The binder in this story covers a stretch of β-sheet on CheX, a chemotaxis protein from Acetoanaerobium, along with the neighbouring loops and one side of a helix. That surface mixes hydrophobic side chains, exposed backbone and patches of charge.

The target sequence: MEQNNLSQSVSLAVNDVMSTILGVDVSDNLKILDGDIKEKKISGVMLLLGDKKKLATISMSYNTAQNIVSYMTGLDFNDISNEEIYDGAAELVNMVLGRAKVFLVNTEDYFEITPPFTVIGDDHKFIIKTRLNEYNKVFILDDIELFISIFFID

The starting design, a 92-residue minibinder: MDTIDLEIEISKGDSTSIVEIDIDIDSRKDEDGRWSGKIKMRFRFDLYVGGVLVKKEFLTRKFDIDVDDDEVPDYVDRVRIDDDLEVRPSRN

The two are predicted to dock like this:
Amino acid sequence: MEQNNLSQSVSLAVNDVMSTILGVDVSDNLKILDGDIKEKKISGVMLLLGDKKKLATISMSYNTAQNIVSYMTGLDFNDISNEEIYDGAAELVNMVLGRAKVFLVNTEDYFEITPPFTVIGDDHKFIIKTRLNEYNKVFILDDIELFISIFFID
Amino acid sequence: MDTIDLEIEISKGDSTSIVEIDIDIDSRKDEDGRWSGKIKMRFRFDLYVGGVLVKKEFLTRKFDIDVDDDEVPDYVDRVRIDDDLEVRPSRN
């Protein structure tokens, strides 16, 4: 039986990262679904270097980003600047993809991460002309919803 | 050398905001099995209103990658796209 190492690694990474951010084991409450999220305002974007180049995106609503950054920093929403929210989205991509690569060590799917950047804009779309979109999943934990895409580049 | 062309688009009412990102990657795997190389990202922001280009901005970022798996990059670059469509580099 052939396993999808990338899909499994991302799922494990999201679980680990969210557990760290929230300070509790989220395994029983984290839902992983096909589909899309209703609102995309902020995405973290990261180029992945490996045998095949990949572009990873984590997309979320503004409210999701506020919640995550609130947990990361311990600050109330009113004390979090937009710049901190945008930086937090990029840091989330760092944490998730950095963790996922650890699960892929010594496999053909291993990759190196690069500095992420943040895209902000209501209902933005990513268009990659040479893509093979191999991974898309929605991660849901209470009010937190993340859409994670990994585009394979040929 | 590899090249990635990424486009990010927002359409809202009579406005269309486009960021085109050209990523040039000159990378290789070293003798220790680590990836290293040079990456150049060129950002072009175009704002159209009523089909007319009314705002254009450019941003270029270059960085070297020599990262092993136990280290997170030191900095975060940002490109912002919203209703007004802004491109903002990381201040650090």

The binder's first strand pairs with CheX around K125 and I127, while its fifth runs alongside the target's T118. All structures and binding effects here are computed by a prediction model, with no laboratory measurement behind them. Each candidate adds substitutions to the baseline, the best design so far, and is compared with it.

Is E9V+V76F predicted to weaken or strengthen the association? It strengthens it, and becomes the baseline. On the first strand, V9 keeps the backbone hydrogen bond to target K125. In a binder loop, F76 gives up target A90 but spreads across P115, P116 and F117. Valine suits strands and aromatic rings sit well against prolines, so either could be helping.

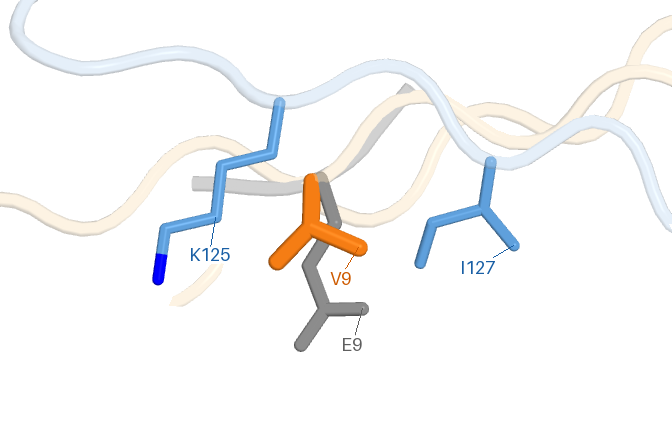
E9V beside target K125 and I127, with the old side chain gray, the new one orange and the target's residues blue. Each close-up shows one of several predicted models, with close polar atoms joined by dashes; some don't hold up in repeat predictions, and the text doesn't count them.

Is V9A+R78F a stronger binder than the baseline in the model? No, far weaker. A9 loses the backbone bond to target K125. On the fifth strand, R78 had a salt bridge to target D87 and leaned on Y86 and I120, whereas phenylalanine finds no lasting partner. A positive charge probably suits this acidic helix better.

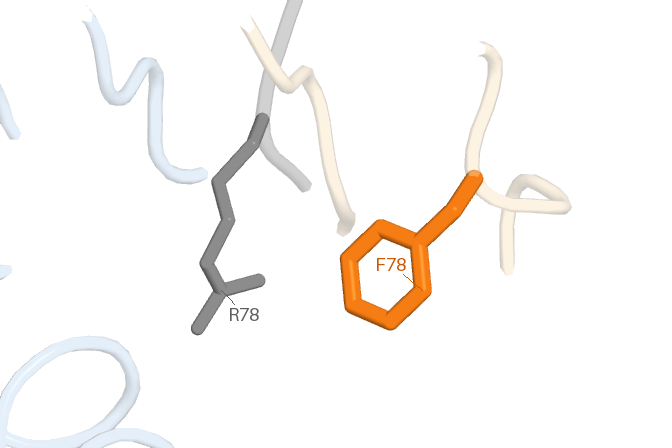
R78F, with the old binder laid onto the new pose and no target residue near enough to draw.

Any predicted binding penalty from L6I+K12E+R80K? Yes, a penalty. Branching closer to the backbone, I6 keeps target L55 and I128 but misses F126. E12 puts a negative charge near target D122, and K80 loses arginine's faint contacts. The binder also moves on the surface, making the cause hard to place.

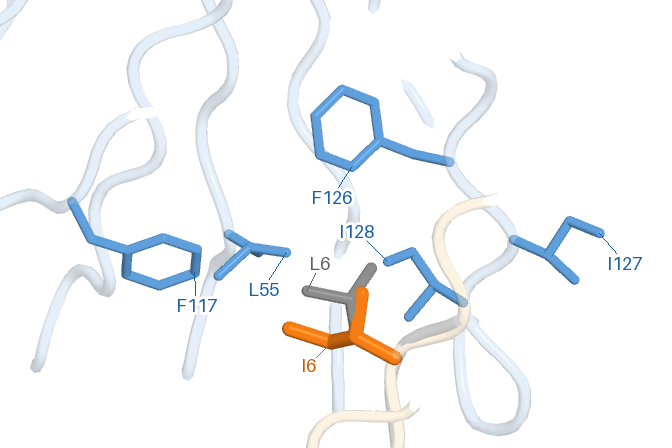
L6I among target L55, F117, F126, I127 and I128.

Would E7W+W35K be expected to mature affinity? No, it erodes it. W7 preserves the backbone bond to target I127 but replaces a salt bridge to K129 with simple contact. On the third strand, W35 had covered target L49, G50, D51 and E112, while lysine only grazes G50 and D51. The binder settles differently, perhaps for want of that broad ring.

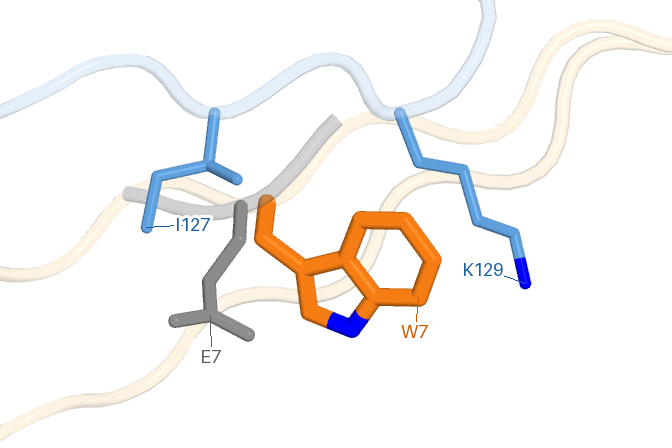
E7W next to target I127 and K129.

Does E7L+I23L+I39K weaken or strengthen the modelled association? It weakens it greatly. L7 loses both the backbone bond to target I127 and the salt bridge to K129. On the second strand, L23 does reach target L47, but K39 leaves L47 for L49, bringing charge onto a greasy patch. That burial and the disrupted strand pairing are plausible costs in this repositioned complex.

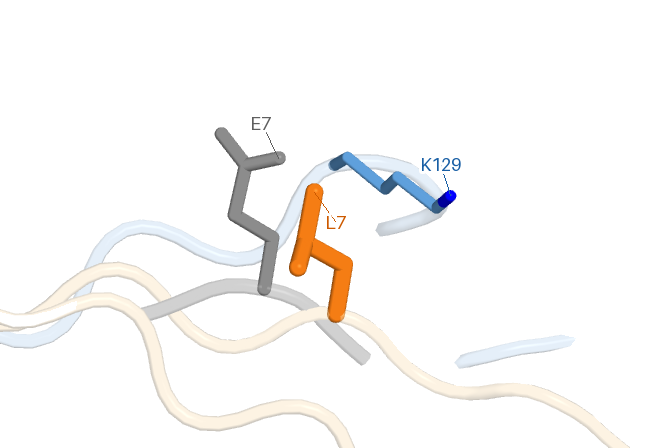
E7L near target K129, with the old binder laid onto the new pose.

Is V67P+V72F predicted to bind more strongly than the baseline? Yes, more strongly, so both substitutions carry forward. Neither loop valine held a stable contact in the baseline. Now F72 lies across target I113, T114 and P115, while P67 just brushes E112. The ring's added coverage is the more visible explanation, though proline may also stiffen the loop.

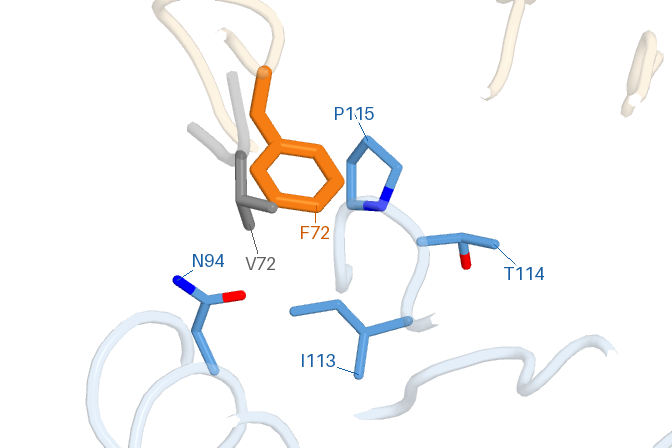
V72F with target N94, I113, T114 and P115.

Does the model see a binding penalty from K29H+F72M+R80H? Yes, it does. Flexible M72 holds none of the ring's contacts with the target loop. The histidines, mostly uncharged, give up salt bridges: position 29 on the second strand to target D51, and position 80 to E83. Any of these losses could contribute.

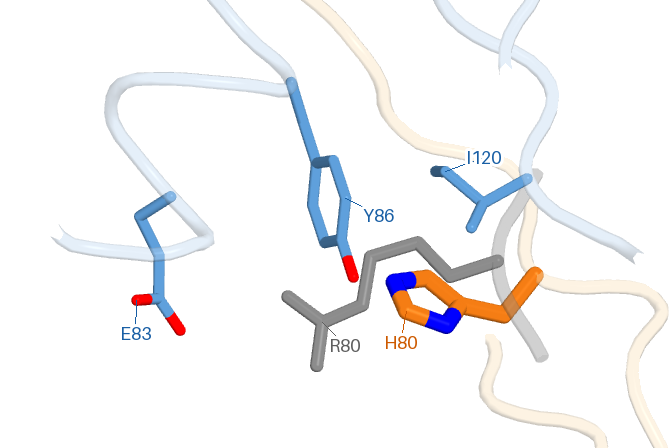
R80H beside target E83, Y86 and I120.

Would I21F+I39M+F72L count as affinity-maturing in the prediction? No, affinity erodes sharply. F21 meets target F117 just as isoleucine did, but M39 only skims L47. L72 touches target N94 and I113 while leaving T114 and P115. All the replacements are hydrophobic, which suggests that shape matters here as well as greasiness.

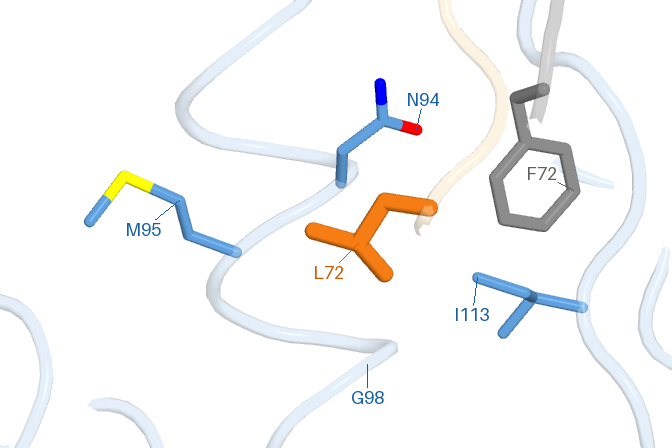
F72L with target N94, M95, G98 and I113, the old binder laid onto the new pose.

Is V9T+R34M computed to weaken or strengthen the association? It does neither, and the baseline stays. Threonine is β-branched like valine and maintains the backbone bond to target K125. Position 34, on the third strand, trades a glancing contact with target E112 for one with Y110, so little seems to be at stake there.

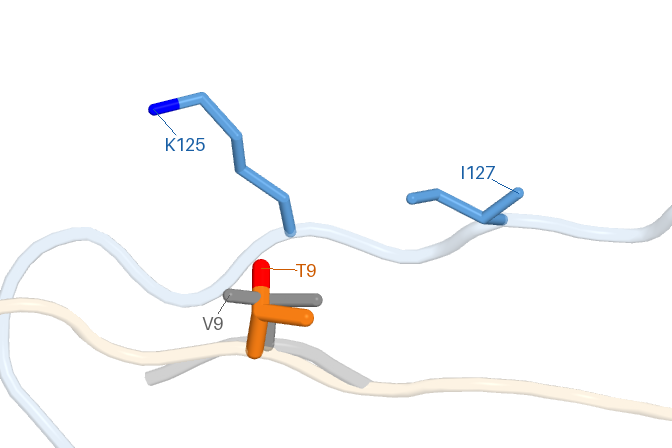
V9T alongside target K125 and I127.

Is L6M+I39A a stronger predicted binder than the baseline? No, weaker. Leucine fitted among target L55, F126 and I128, but methionine retains only L55. Alanine at 39 is too short to reach target L47. Both substitutions thin the hydrophobic contact with the sheet, a likely reason for the drop.

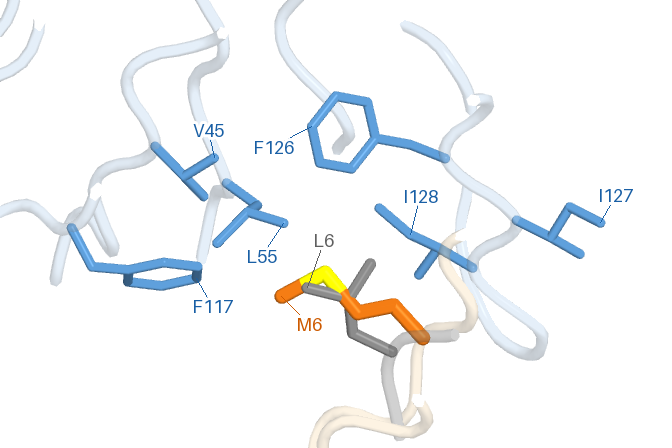
L6M among target V45, L55, F117, F126, I127 and I128.

Any computed penalty from I10P+K12E+F63W? Yes, a large one. P10 abandons target G121 and H124, and proline may distort the binder's first strand. E12 has no stable partner. On the fourth strand, F63 rested on target T114 and P115, whereas the bulkier tryptophan hardly reaches P115.

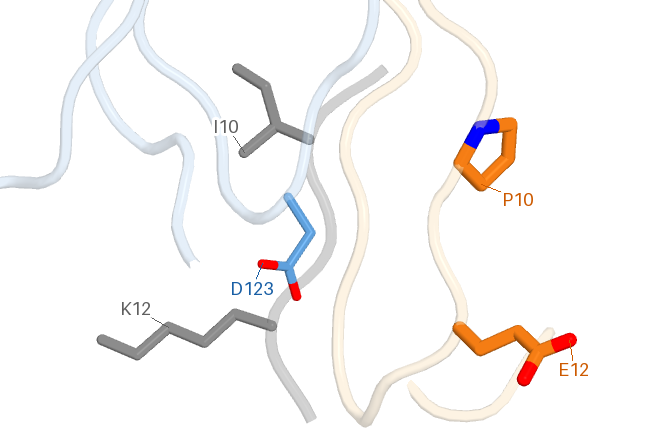
I10P and K12E near target D123, with the old binder laid onto the new pose.

Would I8Y+F72S be predicted to mature affinity? No, it erodes it badly. Little S72 loses the ring's whole hold on the target loop. Y8 still contacts target V119 and F126, but binder L6 parts from F126, possibly crowded by the tyrosine. Either substitution could account for the fall.

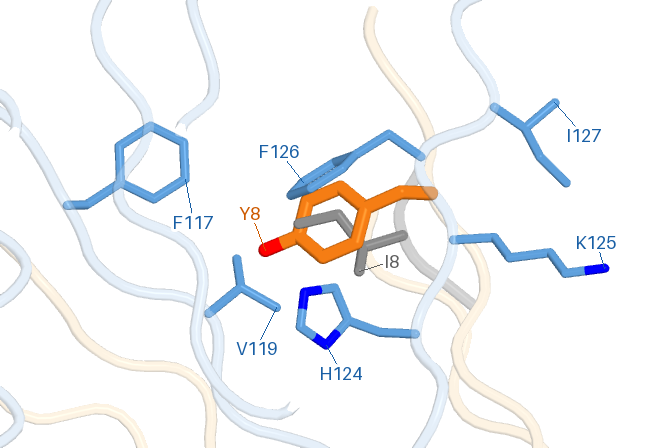
I8Y with target F117, V119, H124, K125, F126 and I127.

Does F76K+R80L weaken or strengthen the predicted association? Neither, so it is not adopted. K76 lets go of target A90 and P116, while L80 keeps Y86 and I120 but loses the salt bridge to E83. The contacts don't explain why this costs nothing, but neither the ring at 76 nor that bridge looks essential.

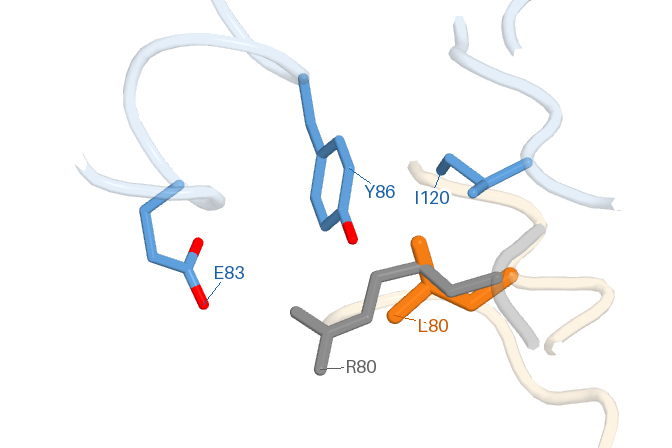
R80L beside target E83, Y86 and I120.

Is I4A+I10M modelled as a stronger binder than the baseline? No, about equivalent, and the baseline stands. Both first-strand positions keep their partners: A4 still reaches target I153, and M10 still lies against G121 and H124. Binder K12 gains a salt bridge to target D122, with no evident net benefit.

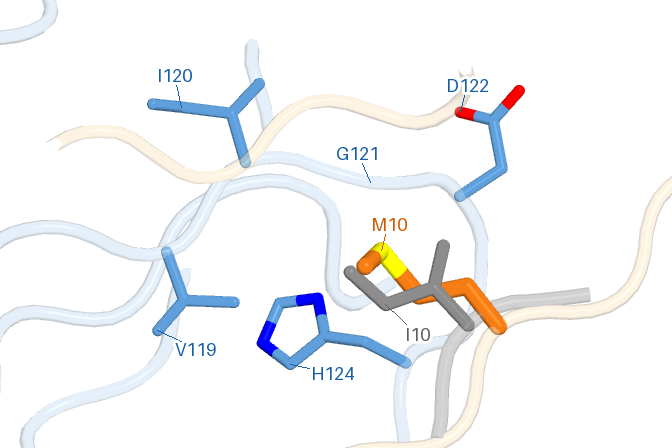
I10M with target V119, I120, G121, D122 and H124.

Any predicted penalty from I10Q+D84G+S90I? None; it's a bonus, and this candidate becomes the baseline. Q10 exchanges contact with target G121 and H124 for a hydrogen bond to the backbone of D122, which also forms a salt bridge with binder K12. Neither G84 on the sixth strand nor I90 in a loop holds the target. Glutamine's amide plausibly suits this polar turn, though the other two could act indirectly.

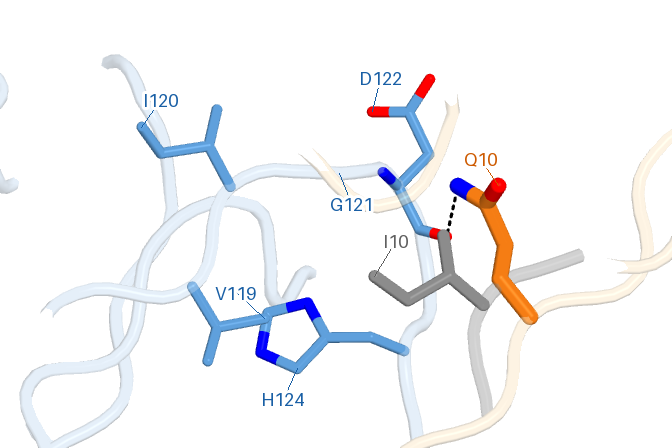
I10Q with target V119, I120, G121, D122 and H124.

Would D2A+L6E be an affinity-maturing change in the model? No, it erodes affinity severely. A2 forfeits a salt bridge to target K53, and E6 loses L55, F126 and I128 altogether. The binder slips, and its E7 no longer bonds to the backbone of target I127. A carboxylate is probably too costly to bury in leucine's place.

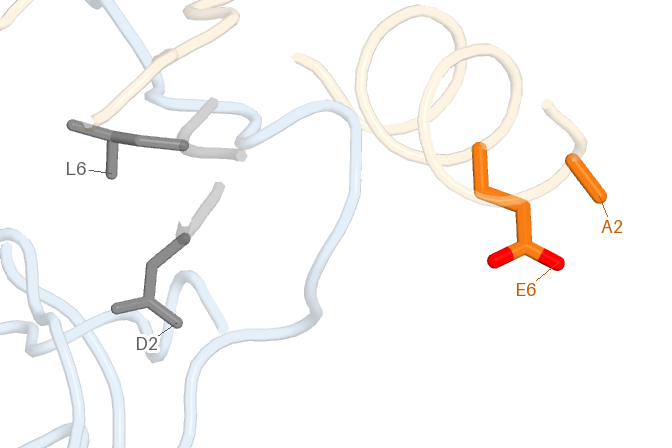
L6E and D2A, with the old binder laid onto the new pose and no target residue near enough to draw.

Is D14N+F63Y expected to weaken or strengthen the association? It does neither, leaving the baseline unchanged. Loop position 14 stays clear of the target with either residue. Y63 remains on target P115, and although it leaves T114, binder I39 picks that residue up. The extra hydroxyl appears tolerable.

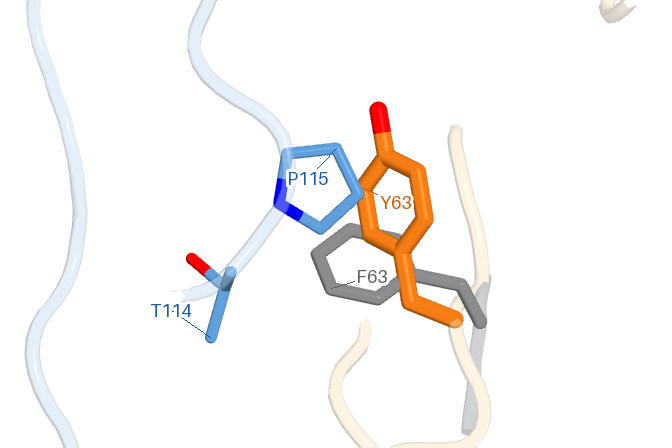
F63Y next to target T114 and P115.

Is V9P+I21G a stronger predicted binder than the baseline? No, far weaker, and the model cannot place it reliably, so its contacts are unknown. Proline lacks the amide hydrogen used in strand pairing, where V9 bonded to target K125. Glycine removes the side chain that met target F117 and may loosen the binder's own sheet.

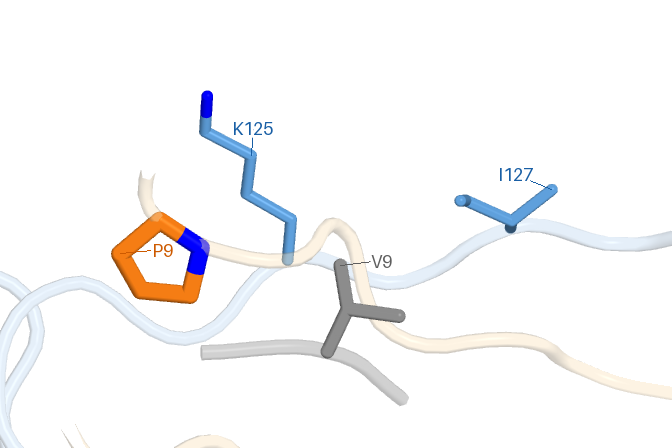
V9P with target K125 and I127, the variant laid onto the earlier design's pose.

The best design overall carries E9V, I10Q, V67P, V72F, V76F, D84G and S90I. It is predicted to bind far better than the start, with a confidently modelled interface.

Its sequence: MDTIDLEIVQSKGDSTSIVEIDIDIDSRKDEDGRWSGKIKMRFRFDLYVGGVLVKKEFLTRKFDIDPDDDEFPDYFDRVRIDDGLEVRPIRN

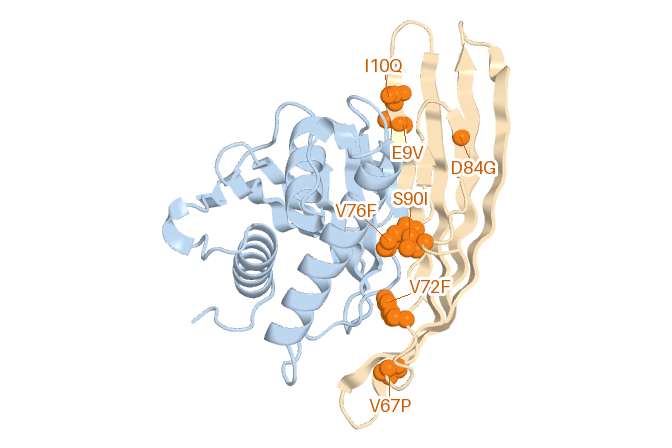
The whole final complex, with the target pale blue, the binder pale orange and the side chains that differ from the start as orange spheres.

So what does CheX want? Substitutions always came in groups, so individual preferences remain inferences. The predictions favor intact backbone pairing, from the binder's first strand to target K125, I127 and K129, and from its fifth to T118 and I120. Valine or threonine suits binder position 9, while proline at 9 or 10 appears only in much weaker candidates.

Between those strands, the predictions favor well-fitted hydrophobic residues: leucine at 6 against target L55, F126 and I128, and isoleucines at 8, 21 and 39 against V119, F117 and L47. Rings suit the target's loops, with W35 over L49 to D51, phenylalanine or tyrosine at 63 on P115, and F72 on I113 and T114. Every candidate that replaces F72 fares worse, whereas positions 4, 76 and 80 look more forgiving.

At the rim, the predictions favor binder R78 facing target E83 and D87, and Q10 and K12 facing D122. They argue against an acid near D122, charge at binder positions 6 and 39, and shrinking the side chains that reach the hydrophobic middle of the sheet.